# Design review: a minibinder for a HicB-like antitoxin domain protein

The target was the HicB-like antitoxin of toxin-antitoxin system domain-containing protein.

Target sequence: MKFKVILEPQPEGGYVAYVPALPGCMSQGETKEEALKNIKEAIELYLEVLEERRMGKTLKKFVKHSDKTQIVEVSL

Starting binder sequence: SKLEEVLEKILKLFKKLIEKLGKGKISKEEVLEIFDEIKEAMLENPAFGELAEGAEFMMIQIKKKDKVWPKHVLGMAKIFLKQVEREYEAQ

Predicted complex (target, then binder):
């Protein structure tokens, strides 16, 4: 599963990394490598939180399955 | 609530947060409190619903850290503000 990540160099040094497809999913690092490591961890957490919220909605109603940018592949 | 009124409220809260982070005299608890206010403001209009979930996620990430580094949160806050502005422009 792949996500596009944007790295933004900061004026005071370091980088902020964020995922346009996942609002609020961002991290930082003093180097590109650190920022990329941290954004991977943030993405994993983000998807866990989304899955918990989706499961909650399913238990209440099956009105829609509309996670807008689910780039999740099921392995068979 | 009208979209422009909600945006103005969100922008004021972000300006407050960014100013305090820039001064470096803000506690983890204050950062979380201001992000919660931003989330609540976003919930006042459906246009910002996804961003409100993003604000909640930012709070989750900050809560997991032992300490808040204002420099690091400042960069993230500035980028999140750009996302809010882009969402408004897409309306």
């Amino acid at each position: 599963m792949k996500f596009k990540v944007i790295l933004e160099p900061q004026p005071e040094g370091g980088y902020v990394a964020y995922v346009p497809a996942l609002p609020g999913c961002m991290s930082q690092g003093e180097t590109k490598e650190e920022a990329l490591k941290n954004i991977k961890e943030a993405i994993e957490l983000y998807l866990e939180v989304l899955e918990e919220r989706r499961m909650g909605k399913t238990l209440k109603k099956f009105v829609k399955h509309s996670d807008k940018t689910q780039i999740v592949e099921v392995s068979l | 609530s009208k979209l422009e009124e909600v945006l103005e409220k969100i922008l004021k809260l972000f300006k407050k947060l960014i100013e305090k982070l820039g001064k470096g005299k803000i506690s983890k608890e204050e950062v979380l409190e201001i992000f919660d206010e931003i989330k609540e403001a976003m919930l006042e209009n459906p246009a910002f619903g996804e961003l409100a979930e993003g604000a909640e996620f930012m709070m989750i990430q900050i809560k997991k850290k032992d300490k808040v580094w204002p420099k690091h949160v400042l960069g993230m806050a500035k980028i999140f503000l750009k996302q809010v502005e882009r969402e408004y422009e897409a309306q």

Nothing was measured at the bench; all structures and effects on binding were computed predictions.

## The contact faces of helices 3 and 4

The first variant carried Glu56Trp, in binder helix 3, where the glutamate rested against the target's Arg53. Engagement with the target was predicted to be preserved, and the starting design remained the current lead. The tryptophan reached the target's Val49 as well as Arg53, while binder Glu53 formed a salt bridge with Arg53. That neighboring acid may have compensated for the charge removed.

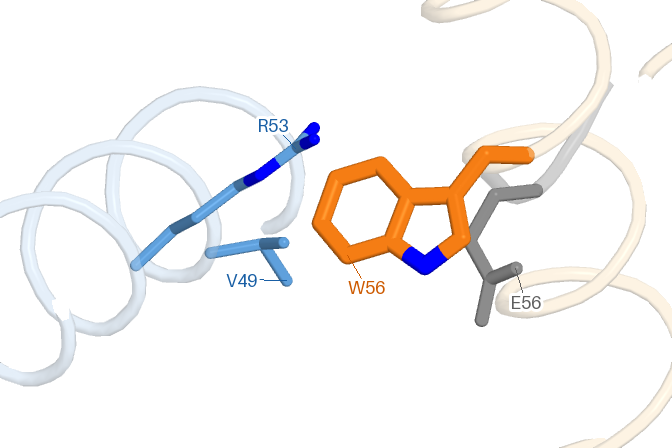
Glu56Trp, with the old side chain in gray, the new one in orange, and target residues Val49 and Arg53 in blue. Only one of the repeated predictions is pictured each time, with dashes for its possible hydrogen bonds; the text follows the consensus of the predictions, so the two can differ.

Ile79Met changed a helix 4 residue that lay across the target's strand residues Glu8, Val16 and Tyr18. In predicted binding, it was on par with the current lead and was not kept. Methionine held those contacts and added the target's Met26, and binder Lys82 paired with target Glu8. This surface apparently accepted either a branched or a flexible hydrophobic side chain.

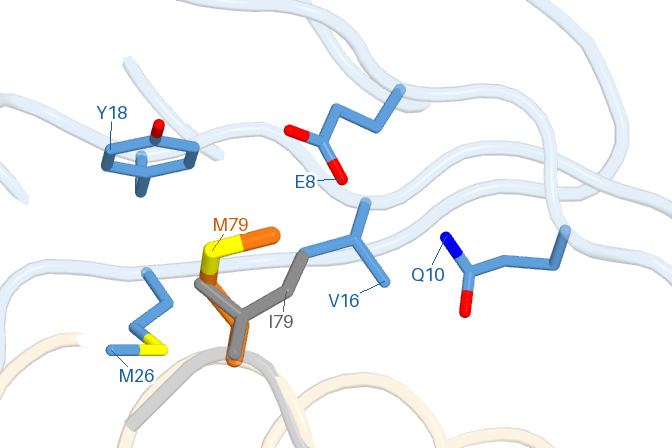
Ile79Met with target residues Glu8, Gln10, Val16, Tyr18 and Met26.

Gly75Leu added a side chain where helix 4 only grazed the target's Gln10 and Val16. The replacement was computed to lower affinity. No reliable bound arrangement emerged, so its contacts could not be read. Glycine probably let the helix approach the target's strands more closely than leucine allowed.

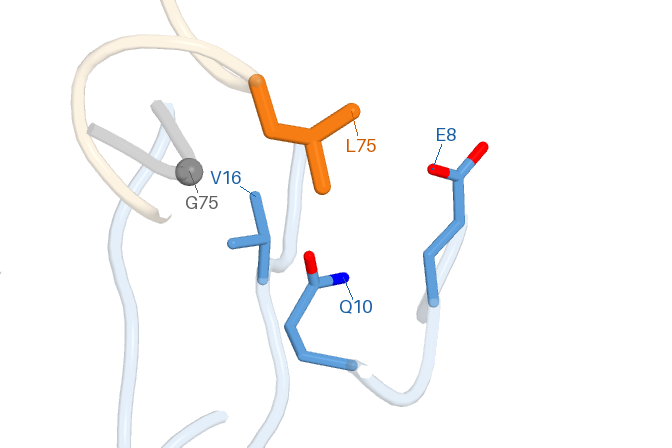
Gly75Leu with target residues Glu8, Gln10 and Val16.

Phe57Met replaced a helix 3 ring that touched the target's Cys25 and its helical residues Ala42, Leu45, Tyr46 and Val49. The variant was predicted to bind worse than the current lead, and it could not be placed on the target with confidence. Hydrophobic character alone seemed insufficient here, perhaps because a long, flexible chain fitted the site poorly.

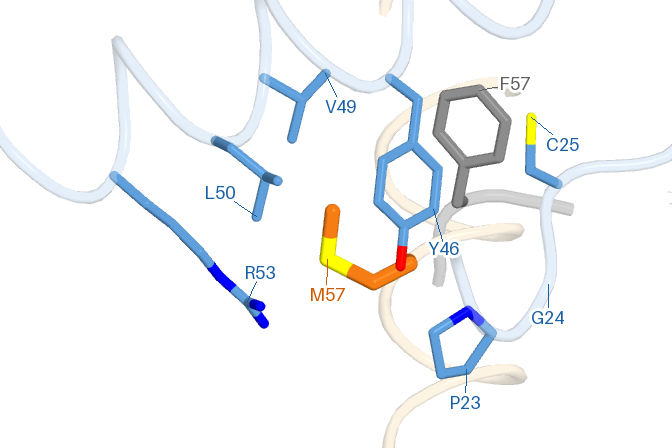
Phe57Met with target residues including Cys25, Tyr46 and Val49.

Phe80Trp enlarged a helix 4 ring that sat against the target's Gly24 and Met26. Binding was expected to weaken. Tryptophan kept both partners and binder Phe57 gained contact with Gly24, but binder His72 lost its hydrogen bond to target Gln28. The larger ring may have nudged the helix out of position.

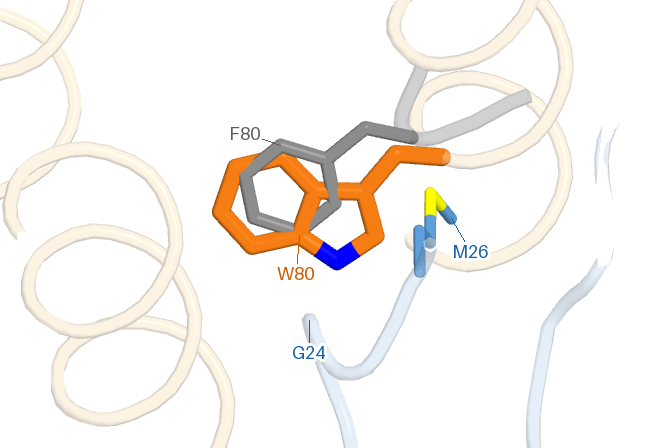
Phe80Trp beside the target's Gly24 and Met26.

Phe57Ala removed the helix 3 ring from its site between the target's Cys25 and helix. The prediction was that engagement would be preserved, and the current lead was unchanged. Alanine touched only the target's Leu45 and Tyr46, and binder Lys64 left Leu45. However, binder Glu50 gained a backbone hydrogen bond to target Tyr46, and binder Glu53 settled against target Val49 and Leu50. A small residue apparently let helix 3 find compensating contacts, which methionine may have obstructed.

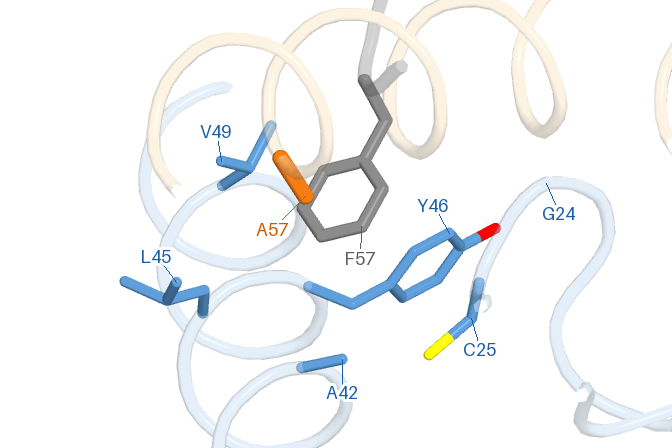
Phe57Ala with target residues Gly24, Cys25, Ala42, Leu45, Tyr46 and Val49.

Glu19Lys/Leu74Ile altered positions in helices 1 and 4, neither in steady contact with the target. In modelled binding, the pair was inferior to the current lead. Neither new residue made a lasting contact, so the interface offered no explanation, and the loss could not be assigned to either replacement.

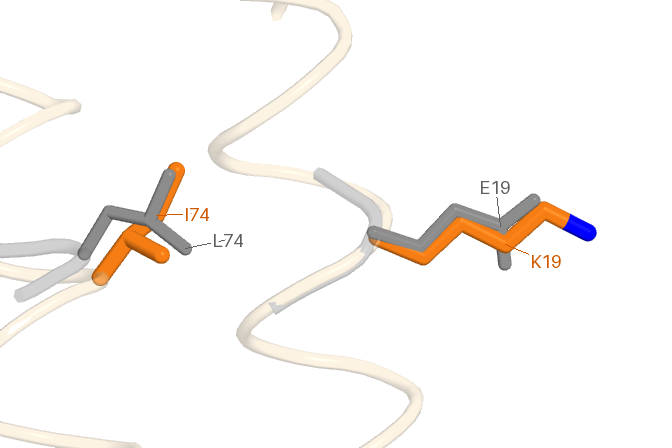
Glu19Lys/Leu74Ile, with no target residue near enough to be drawn.

Phe57His put a smaller, polar ring where phenylalanine met the target's Cys25 and the largely nonpolar face of its helix. It was classed as affinity-lowering in the prediction, and no dependable complex was obtained. Histidine was plausibly too polar to substitute for phenylalanine, yet too large to permit the adjustment seen with alanine.

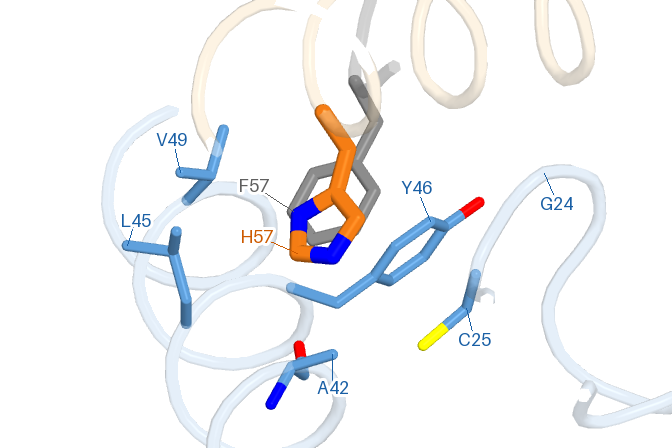
Phe57His with target residues Gly24, Cys25, Ala42, Leu45, Tyr46 and Val49.

## The charged rim

Lys78Arg changed a helix 4 lysine that had no persistent partner on the target. The variant was predicted to bind better than the starting design and became the current lead. Arginine formed a salt bridge with Glu12 in a target loop. Since the charge was unchanged, the gain probably came from arginine's longer reach and its broad guanidinium group, which pairs well with a carboxylate.

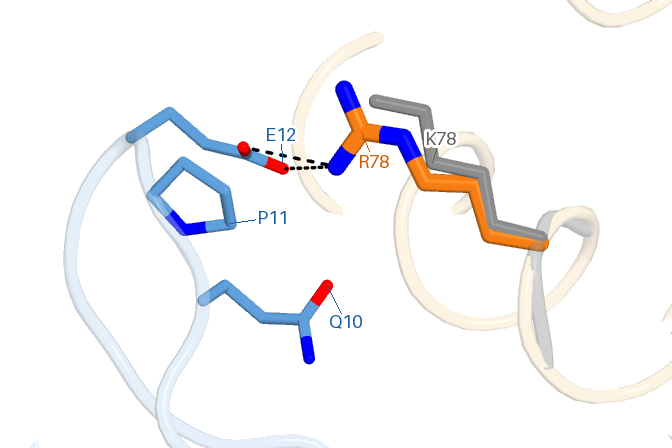
Lys78Arg beside the target's Gln10, Pro11 and Glu12.

On that background, Lys71Arg altered a helix 4 residue that leaned on the target's Glu12 and formed a salt bridge with its Glu30. Binding was expected to be neither stronger nor weaker, and lysine stayed. Arginine kept both interactions and added a hydrogen bond to the backbone of target Gly13. With the charge pair already made, there was presumably little to gain.

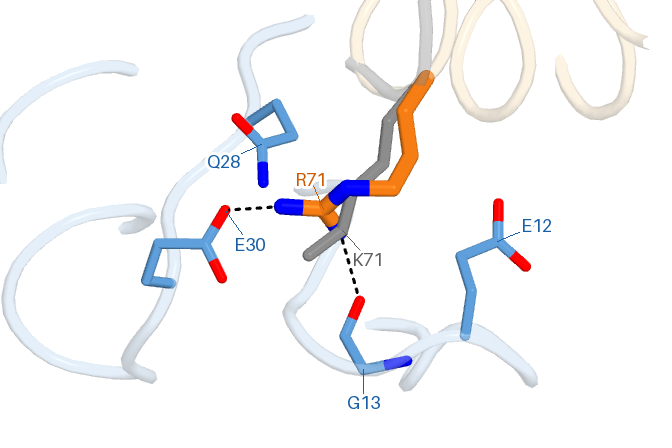
Lys71Arg with target residues Glu12, Gly13, Gln28 and Glu30.

Leu74Arg introduced a charge where helix 4 just brushed the target's Glu12. Modelled engagement was unchanged, and the replacement was not carried forward. The arginine made a salt bridge with Glu12, but binder Arg78 already served that acid in the current lead, so a second partner may have been redundant.

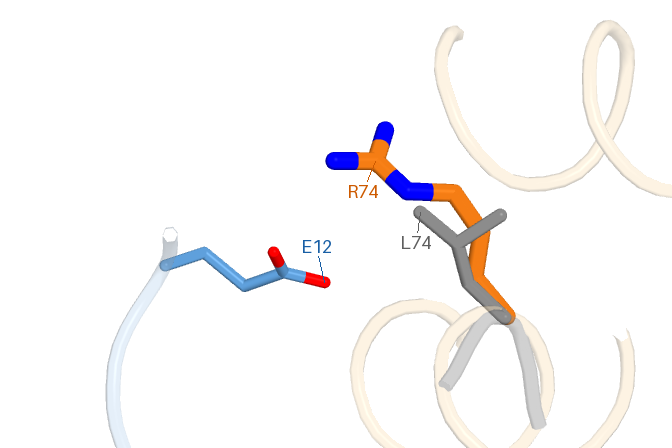
Leu74Arg beside the target's Glu12.

Lys64Gln shortened and neutralized a helix 3 side chain that lay against the target's Leu45. Predicted binding was level with that of the current lead, which kept its lysine. Glutamine made only glancing contact with Leu45, suggesting that this packing contributed little.

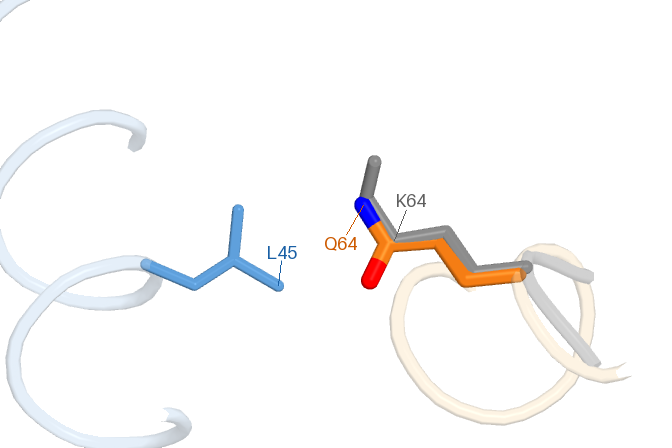
Lys64Gln beside the target's Leu45.

Glu56Asp/Lys82Arg changed both contact helices. In the current lead, Glu56 formed a salt bridge with target Arg53, while Lys82 scarcely reached target Glu8. The pair was computed to enhance affinity, and both replacements joined Lys78Arg. Asp56 kept the bridge to Arg53 and Arg82 made one with Glu8, although binder Glu53 lost contact with Arg53. The new charge pair was a plausible cause, but neither replacement was tested alone.

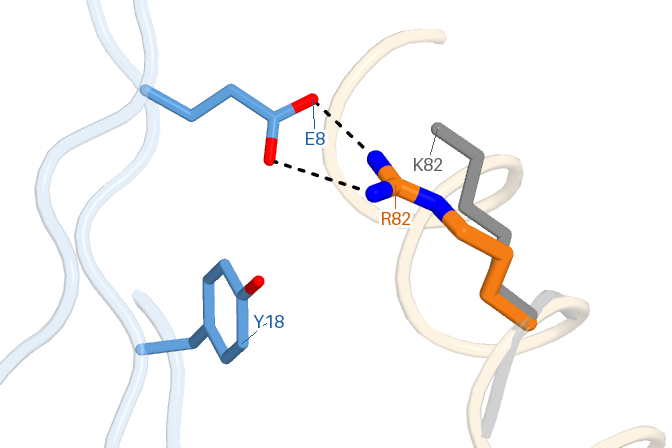
Lys82Arg, from Glu56Asp/Lys82Arg, with target residues Glu8 and Tyr18.

His72Glu replaced a helix 4 histidine that rested on the target's Gln28 and hydrogen-bonded to both that residue and Glu30. The variant was predicted to bind better and became the current lead. Glutamate barely met Gln28, and binder Phe80 lost contact with target Gly24. Meanwhile, binder Lys71 gained a hydrogen bond to the backbone of target Glu12, and binder Arg78 came against target Pro11. Releasing the histidine's bonds may have let helix 4 settle toward that loop, since the glutamate's own contacts did not explain the gain.

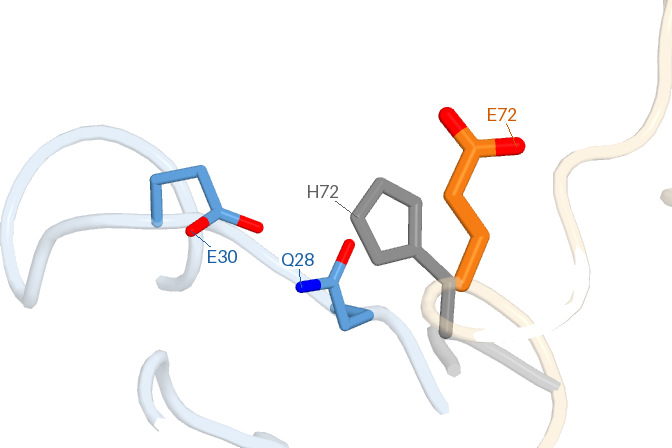
His72Glu beside the target's Gln28 and Glu30.

## The target's strands and the binder's outlying positions

Gln61Tyr changed the helix 3 residue that hydrogen-bonded to the backbone of the target's Met26. Weaker binding was predicted. Tyrosine lay against target Ser27 and Ala42 without making that bond. Binder Phe57 and Met58 gained contact with target Gly24, but Phe57 lost target Val49 and binder Arg78 lost target Pro11. The ring seemed to trade a well-placed polar anchor for bulk that shifted the interface.

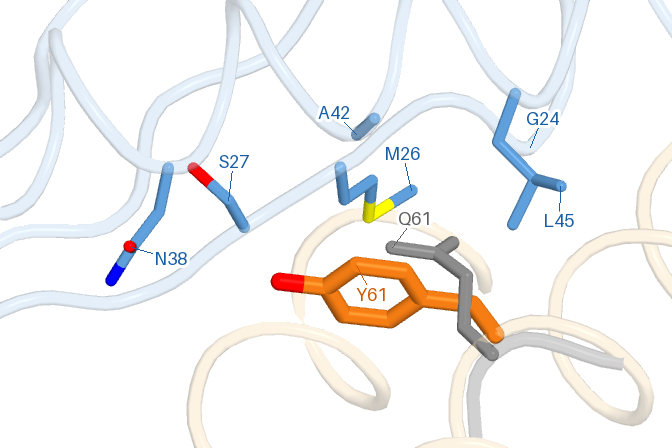
Gln61Tyr with target residues including Met26, Ser27 and Ala42.

Met58Leu/Gln61Tyr altered two helix 3 partners of the target's Met26, one packed against it and the other bonded to its backbone. In predicted binding, the pair was far inferior to the current lead. Leucine only skimmed target Gly24 and Met26, tyrosine touched target Ser27, Ala42 and Leu45, and binder Arg78 again lost Pro11. The drop exceeded that for Gln61Tyr alone, suggesting that the shorter, branched leucine could not match methionine's reach, at least alongside tyrosine.

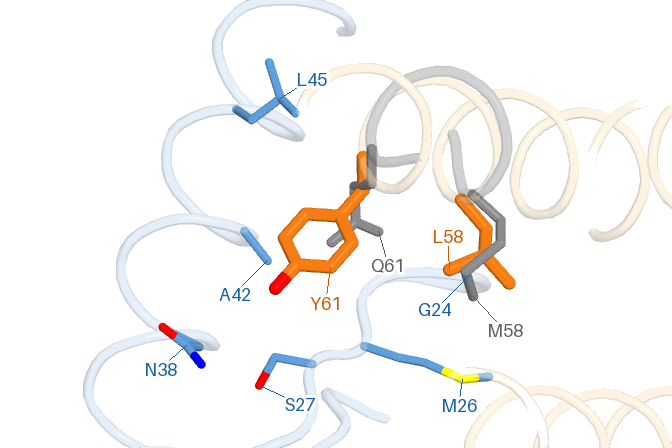
Met58Leu/Gln61Tyr with target residues Gly24, Met26, Ser27, Asn38, Ala42 and Leu45.

Ala90Ser lay at the end of helix 4, where alanine had no steady target contact. Engagement was expected to be preserved, and alanine was retained. Serine likewise found no partner, although binder Asp56 gained packing against target Arg53. The position was probably too peripheral for so small a change to matter.

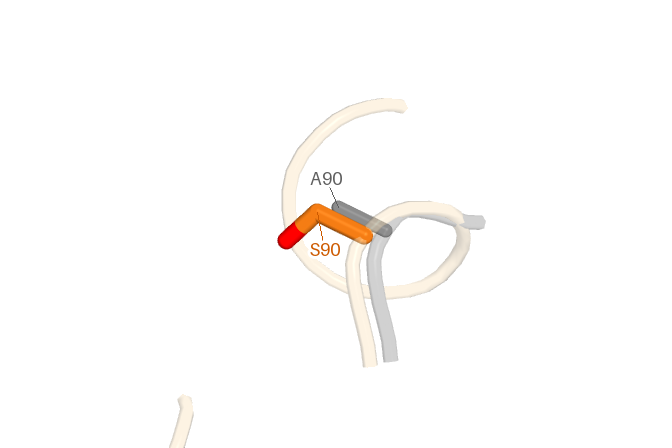
Ala90Ser, with no target residue close enough to be shown.

Ala41Val/Gln61Tyr combined a helix 2 position lacking regular target contact with the glutamine bonded to the backbone of target Met26. It was computed to lower affinity sharply. Valine made no stable contact, and tyrosine touched only target Ala42. The shifts seen at binder positions 57, 58 and 78 with Gln61Tyr alone recurred, and binder Glu50 met target Pro23. Valine may have disturbed the binder's own packing, but the contacts did not establish why the loss was larger.

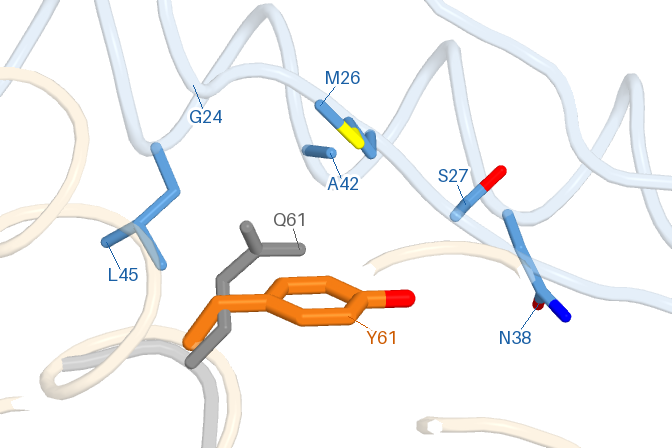
Gln61Tyr, from Ala41Val/Gln61Tyr, with target residues including Gly24, Met26 and Ala42.

Gly75Asn placed a polar side chain where helix 4 lightly touched the target's Gln10, Glu12 and Val16. The variant was predicted to bind far worse than the current lead. Asparagine hydrogen-bonded to Glu12 and packed against Val16, and some contacts formed elsewhere. However, binder Lys71 lost its bond to the Glu12 backbone and its salt bridge with target Glu30, and binder Met76 lost Val16. As with leucine, added bulk probably wedged the helix away from its neighboring contacts.

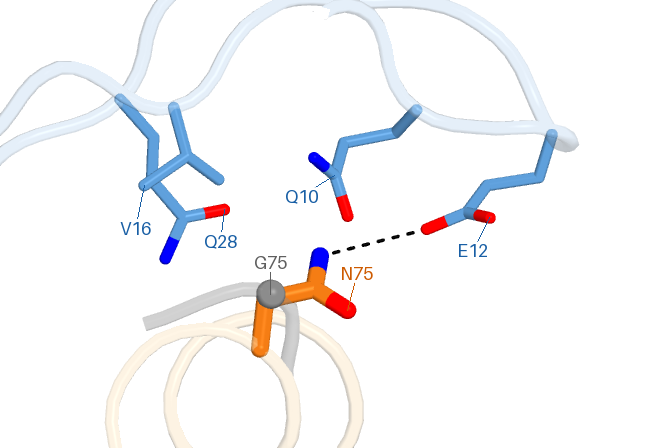
Gly75Asn with target residues Gln10, Glu12, Val16 and Gln28.

## The whole interface

The best design was Glu56Asp/His72Glu/Lys78Arg/Lys82Arg. Its interface was modelled with confidence, and its predicted binding was far better than that of the starting design.

Final binder sequence: SKLEEVLEKILKLFKKLIEKLGKGKISKEEVLEIFDEIKEAMLENPAFGELAEGADFMMIQIKKKDKVWPKEVLGMARIFLRQVEREYEAQ

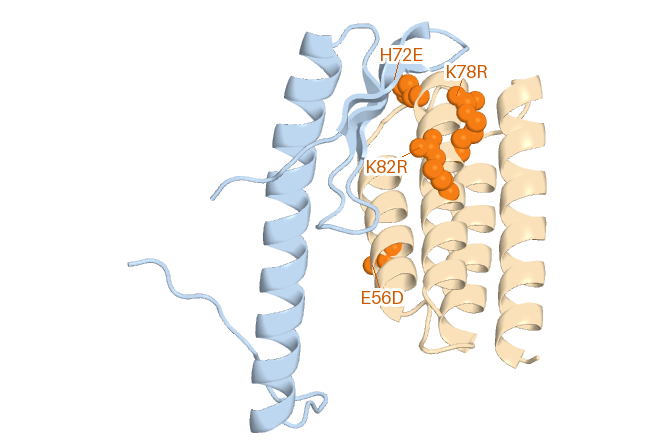
The final complex, with the target in pale blue, the binder in pale orange, and side chains that differ from the start as orange spheres.

The predictions favored a hydrophobic center with charged partners around it. On binder helix 3, Phe57 and Ile60 covered the target's helix around Val49. Binder Met58, Met76, Ile79 and Phe80 gathered around target Met26, with Met76 and Ile79 extending over Val16. Position 57 accepted phenylalanine or alanine, and position 79 isoleucine or methionine. Glutamine was preferred at 61, bonded to the target's Met26 backbone, and glycine at 75, where room appeared scarce.

At the rim, the predictions favored arginine at binder position 78 for target Glu12, and glutamate over histidine at 72. Either lysine or arginine at 71 served target Glu30. Binder Asp56 and Arg82, facing target Arg53 and Glu8 respectively, were favored as a pair. A further arginine at 74 brought no predicted benefit.

The predictions argued against leucine or asparagine at binder position 75, methionine or histidine at 57, tryptophan at 80, and tyrosine at 61 in every combination tried, as well as the unexplained Glu19Lys/Leu74Ile pair. Several of these gained contacts while costing others, so a replacement was best judged by its modelled effect across the whole interface.